# A helical minibinder on the P22_AR N-terminal domain

## The starting design

The starting design is a helical minibinder of 93 residues that rests its third and fourth helices against the P22_AR N-terminal domain from Pasteurellaceae.

Target sequence: MKALKTEFLGKEITLVDNNGIAYVAMREIVEGIGLSWGSQSIKLHENSKKFNCFDIETVGADGKKRKMLCMPIKN

Starting design: MFRRFMRRVRRIFRKYRIPRELQRGWERLERRIERVYERAERGDDEALRKLERIEIIYYPLDALLEGMEEGDEDEEHVVRVLRRVPLAFLNAL

Co-folded model of the target and the binder:
Amino acid sequence: MKALKTEFLGKEITLVDNNGIAYVAMREIVEGIGLSWGSQSIKLHENSKKFNCFDIETVGADGKKRKMLCMPIKN
Amino acid sequence: MFRRFMRRVRRIFRKYRIPRELQRGWERLERRIERVYERAERGDDEALRKLERIEIIYYPLDALLEGMEEGDEDEEHVVRVLRRVPLAFLNAL
């Protein structure tokens, strides 16, 4: 059970178990509350140490690798 | 936990001219979540599950609001975000 889907404001969001720690993909949360992903991803990356956020690589159903910027759900 | 989040929200209320009815909606949400915390402290399983759902989005949203508080944002954008965030918490409840 490496990735789960749950709902956020009518969007599916991805939860990921990374080494026993639960993370959430941030893009859908950012877009769900009306913020620009472009600008917010820059801010999150610039503050990645503060928020413990980083890219986690996953493999989609199509077999292609993708990186999702994720944040732990308990900090 | 949620009290620290609300302190940030109130700072945002002061930084921008946020409509009073929106502020009242946030205050109602705060009271509802505080009641959930109180029930969870007494071992209420339903309340504990509600807190688990809230925690999925709490820290991500706190981080995003911190960025908004520290930035120089358009007031219309701030109001729009502040209208949507309570819906996310209510949906989790």

Helix 3 supplies most of the interface. Its I56 and I57 lie against the target's L15, I73 and F8, while P60, L61, A63 and L64 cover a hydrophobic surface formed by the target's V24, M26, I29, V30, I33, F51 and M71. Further along, the binder's E66 and E70 form salt bridges with the target's K50, and E73, in the following loop, pairs with K43. Helix 4 runs alongside, with V81, R84 and V85 gathered around the target's I33, and A88 against its F8 and L9.

The structures and binding effects described here, however plausible, are all computed rather than measured. Each trial makes one substitution in the incumbent, the best design so far, and is judged against it.

## Helix 4 and the middle of helix 3

The first trial changes A to I at position 88, and predicted affinity for the target goes down. The alanine, in helix 4, sits against the target's F8 and L9. Isoleucine keeps L9 and reaches I33 but gives up F8. Although a larger hydrophobic side chain can bury more surface, this branched one seems to fit less well than a methyl group.

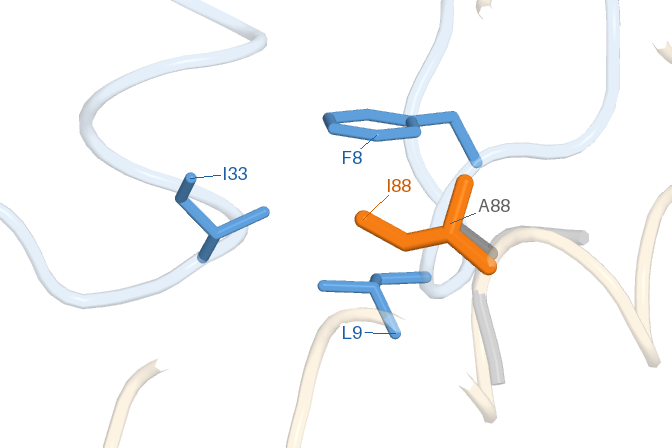
A to I at position 88 beside the target's F8, L9 and I33, with the old side chain in gray, the new one in orange and target residues in blue. Dashes in these pictures mark polar contacts in a single prediction; a bond that most other predictions lack is treated as absent in the text.

If the substitution of A to W at position 63 is tested, it is expected to come out far behind the incumbent. This helix 3 alanine touches the target's F51 and M71, and tryptophan keeps both while extending to M26 and L44. Elsewhere, however, the binder's L64 loses the target's M26, and V81 loses I33. The indole probably takes up room that the helices need in order to settle against the target.

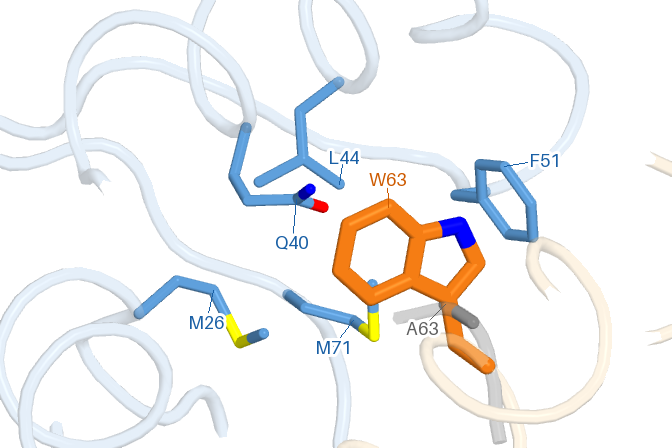
A to W at position 63, with the target's M26, Q40, L44, F51 and M71.

The predicted affinity conferred by R to A at position 84 trails that of the incumbent. From helix 4, the arginine lies along the target's I33 and donates a hydrogen bond to the backbone of G32. Alanine still touches I33 but cannot make that bond, and the binder's L64 and V81 also lose contact with I33. The long side chain may help to hold this edge of the interface closed.

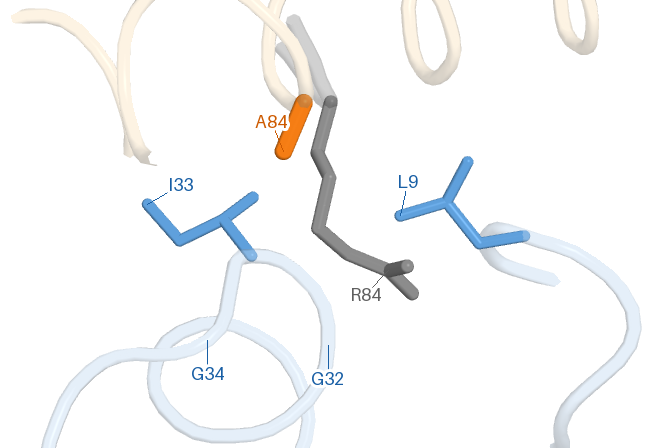
R to A at position 84, with the target's L9, G32, I33 and G34.

With V to F at position 85, the modelled affinity, set against the incumbent's, comes out behind. Both side chains meet only the target's I33, so the ring finds no new partner. Meanwhile the binder's L64 and V81 come away from I33, and P60 from the target's M71. Extra bulk on helix 4 appears to disturb the seating of helix 3 as well.

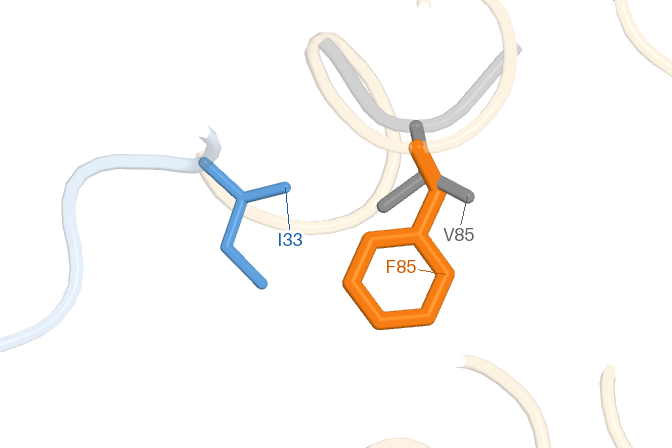
V to F at position 85, with the target's I33.

The variant with E to Y at position 66, modelled in complex with the target, is seemingly a weaker binder. The glutamate, in helix 3, pairs with the target's K50 and leans against F51. Tyrosine touches both but forms no salt bridge, and the binder's V81 loses the target's I33. This trial alone cannot distinguish the cost of the lost charge from that of the added ring.

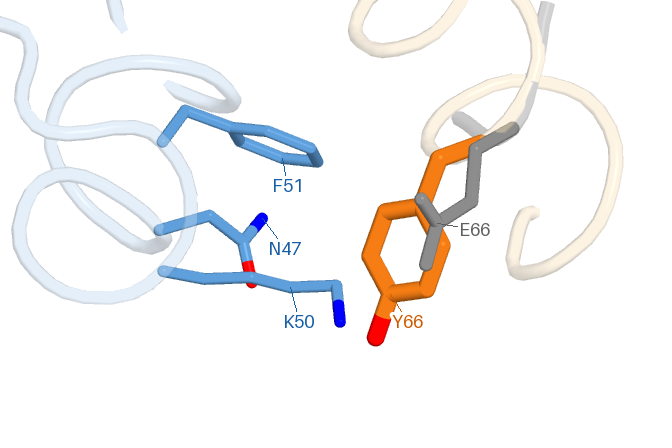
E to Y at position 66, with the target's N47, K50 and F51.

Under E to N at position 66, predicted affinity holds about steady. Asparagine stays in contact with the target's F51 without the salt bridge to K50, and the binder's Y59 gains a hydrogen bond to the target's N75. That bond may offer some compensation, but the result suggests that the charge is dispensable and that tyrosine suffers from its bulk. The incumbent keeps its glutamate.

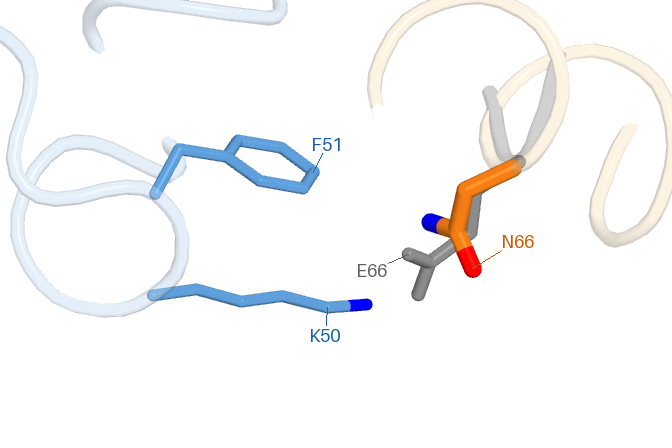
E to N at position 66, with the target's K50 and F51.

A design carrying A to Y at position 63 should, by prediction, fall behind the incumbent. Tyrosine meets the same target residues as alanine, F51 and M71. The binder's E55 gains a contact with the target's K74, but the salt bridge between E73 and the target's K43 disappears. The penalty is milder than with tryptophan, and together the aromatic variants suggest that this site has little room to spare.

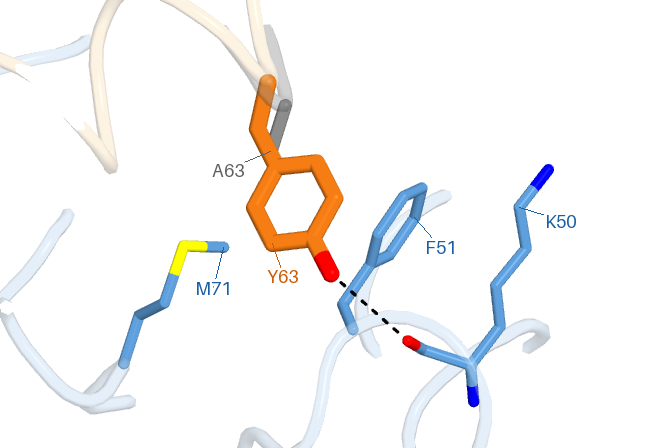
A to Y at position 63, with the target's K50, F51 and M71.

## Along the length of helix 3

The computed affinity conferred by P to A at position 60 falls far short of the incumbent's. The proline ring nestles among the target's V24, M26, I29 and M71, whereas alanine reaches only M26 and I29. The binder's L64 and V81 also lose the target's I33. Alanine is ordinarily much the better helix former, so the proline presumably earns its place by filling this hollow, and perhaps by shaping the helix around it.

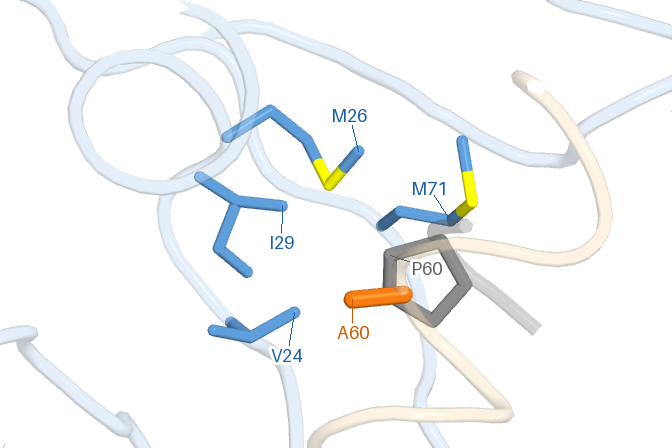
P to A at position 60, with the target's V24, M26, I29 and M71.

For E to L at position 55, predicted affinity comes out roughly even with the incumbent's. The glutamate only grazes the target's I73 and K74, and leucine only grazes I73. The position appears too peripheral for either charge or hydrophobicity to count for much, and the substitution is not retained.

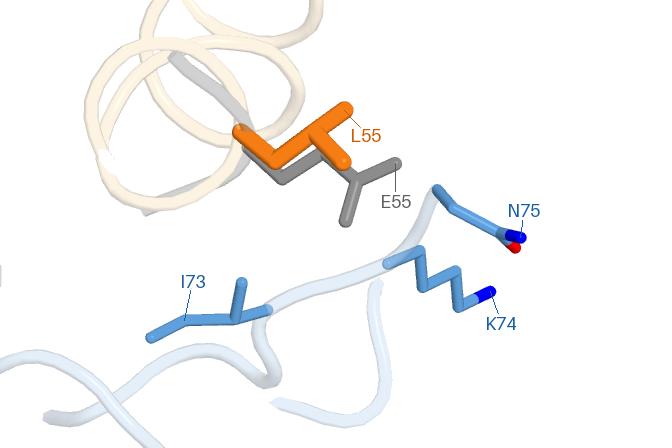
E to L at position 55, with the target's I73, K74 and N75.

The variant with P to V at position 60 is modelled as a far weaker binder. Proline sits among the target's V24, M26, I29 and M71, but the valine variant cannot be placed on the target with confidence, so its contacts are unknown. Since valine is hydrophobic and close to proline in size, the requirement here probably concerns the ring's shape or its constraint on the backbone.

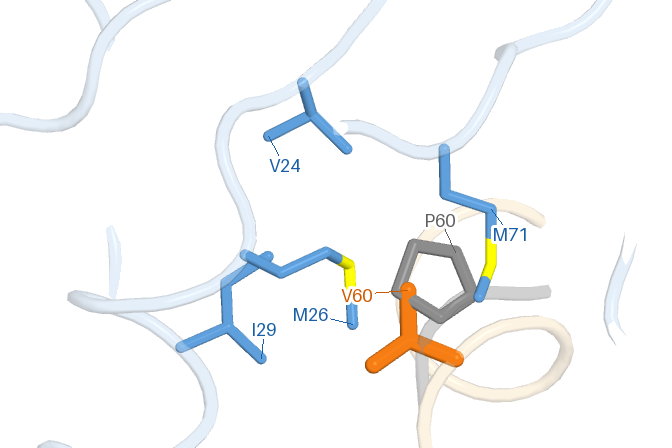
P to V at position 60, with the target's V24, M26, I29 and M71.

Under G to L at position 67, predicted affinity for the target goes up. Glycine, having no side chain, merely brushes the target's K43. Leucine lies against K43, L44 and F51, extending the hydrophobic face of helix 3. It probably fills space that was empty, and it may also steady the helix, as leucine favors that conformation more than glycine does. This variant becomes the incumbent.

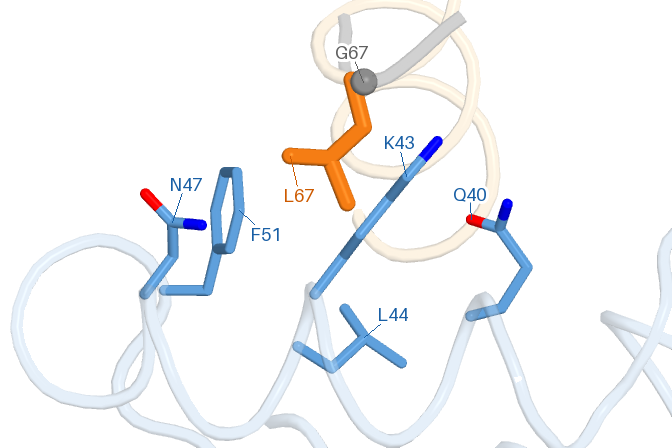
G to L at position 67, with the target's Q40, K43, L44, N47 and F51.

## The later turns of helix 4 and the hydrophobic face of helix 3

If P to Q at position 86 is tested, it is expected to come out ahead of the incumbent. Neither side chain makes a lasting contact with the target, but the neighboring L87 now reaches the target's L9. The effect is therefore likely to be indirect: glutamine restores the backbone hydrogen bond donor that proline lacks, and may let helix 4 run more regularly. The substitution is carried forward together with L67.

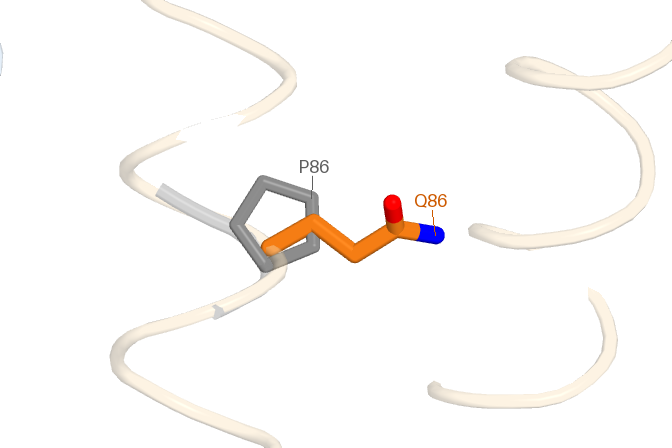
P to Q at position 86, with no target residue close enough to be drawn.

The affinity predicted for L to I at position 61 trails that of the new incumbent. In that design the leucine spans the target's F8 and I33, while isoleucine retains only F8. The residues are isomers, so shape is the likely cause: branching next to the backbone seems to leave isoleucine unable to bridge the gap.

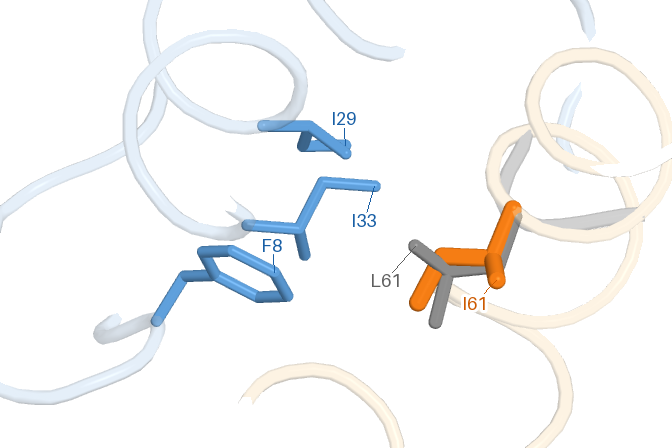
L to I at position 61, with the target's F8, I29 and I33.

With E to P at position 66, modelled affinity comes out far behind the incumbent's. Proline keeps neither the salt bridge to the target's K50 nor the contact with F51. The binder's E70 also loses K50, and L61 loses F8. New contacts appear, with L67 making a backbone hydrogen bond to the target's K43, M68 touching L35 and H77 bonding to the backbone of G34. Such scattered changes suggest that proline distorts helix 3 and shifts the binder on the target.

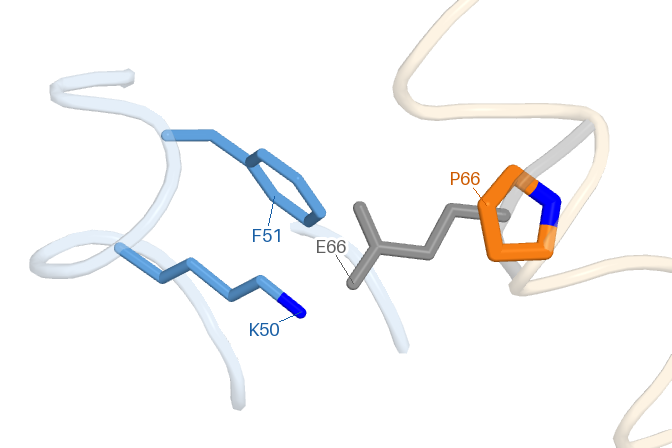
E to P at position 66, with the target's K50 and F51.

The variant with L to D at position 64, modelled in the complex, is seemingly a much weaker binder. The leucine is surrounded by the target's M26, V30, I33 and L44. Aspartate keeps only I33 of these and adds a backbone hydrogen bond with Q40. Elsewhere the binder's P60 loses M71 and E70 loses K50, while Y59, M68 and H77 find new contacts with I73, L35 and the backbone of G34, respectively. These gains probably cannot repay the cost of putting a carboxylate in a nonpolar pocket.

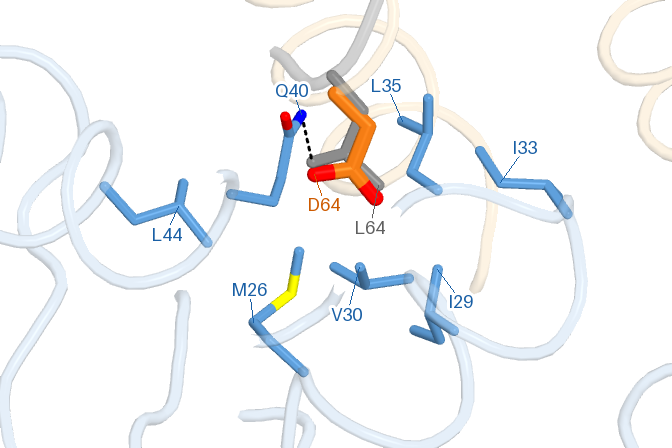
L to D at position 64, with the target's M26, I29, V30, I33, L35, Q40 and L44.

## The edges of the interface

Under L to K at position 87, predicted affinity is essentially unchanged. Lysine touches the target's L9 just as leucine does, plausibly through its aliphatic stem, with the charge left in solvent. The incumbent keeps its leucine.

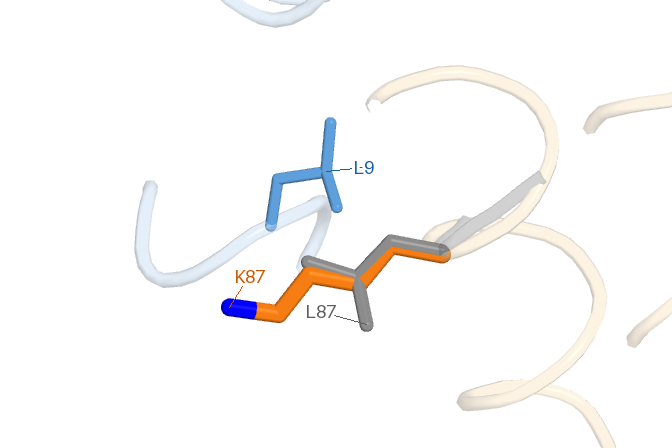
L to K at position 87, with the target's L9.

A design with Y to G at position 59 is expected to come out about level with the incumbent. The tyrosine, which lay against the target's K74 and N75 in the starting design, now rests on F51, M71 and P72 and hydrogen bonds to the backbone of K50 and F51. Glycine leaves only a glancing contact with M71. The contacts do not explain why so large a deletion costs so little, and the incumbent stands.

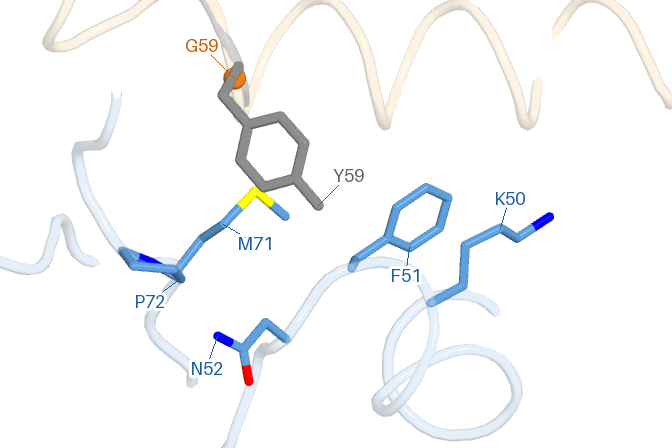
Y to G at position 59, with the target's K50, F51, N52, M71 and P72.

The computed affinity conferred by E to S at position 66 roughly equals that of the incumbent. Serine gives up the salt bridge to the target's K50 and scarcely reaches F51. As with asparagine, a small polar residue seems sufficient, perhaps because an exposed ion pair gains little over separate hydration. The substitution is not adopted.

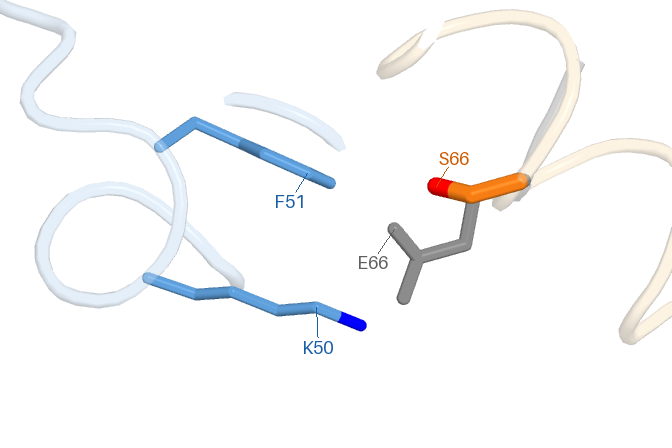
E to S at position 66, with the target's K50 and F51.

## What the target asks of a binder

The best design combines G to L at position 67 with P to Q at position 86. Its interface is modelled with confidence, and its predicted affinity is far above that of the starting design.

Final design: MFRRFMRRVRRIFRKYRIPRELQRGWERLERRIERVYERAERGDDEALRKLERIEIIYYPLDALLELMEEGDEDEEHVVRVLRRVQLAFLNAL

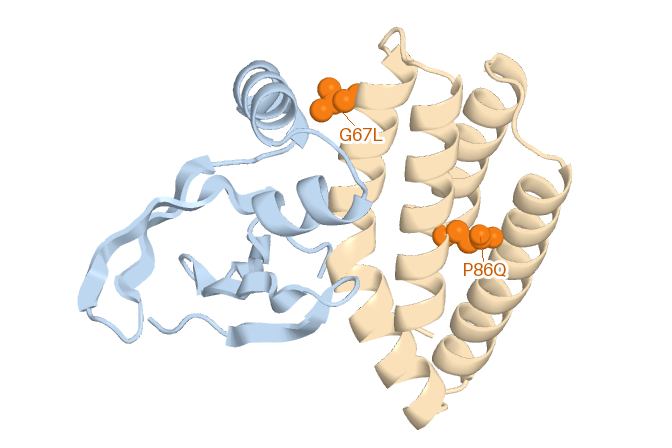
The whole final complex, with the target in pale blue, the binder in pale orange and the side chains that differ from the start as orange spheres.

The predictions favor a closely fitted hydrophobic face on helix 3. It needs proline at position 60 among the target's V24, M26, I29 and M71, leucine at 61 between F8 and I33, and leucine at 64 in the pocket lined by M26, V30, I33 and L44. Leucine at 67 extends that face to K43, L44 and F51. On helix 4, they favor arginine at 84 beside the target's I33, and glutamine over proline at 86. Compact side chains are preferred at positions 63, 85 and 88, whereas 55, 59 and 87 tolerate the very different residues tried, and 66 accepts small polar ones.

The changes to avoid, on these predictions, are added bulk where the fit is already close, an aromatic ring or proline at position 66, a charge at position 64, and look-alike replacements for P60 or L61.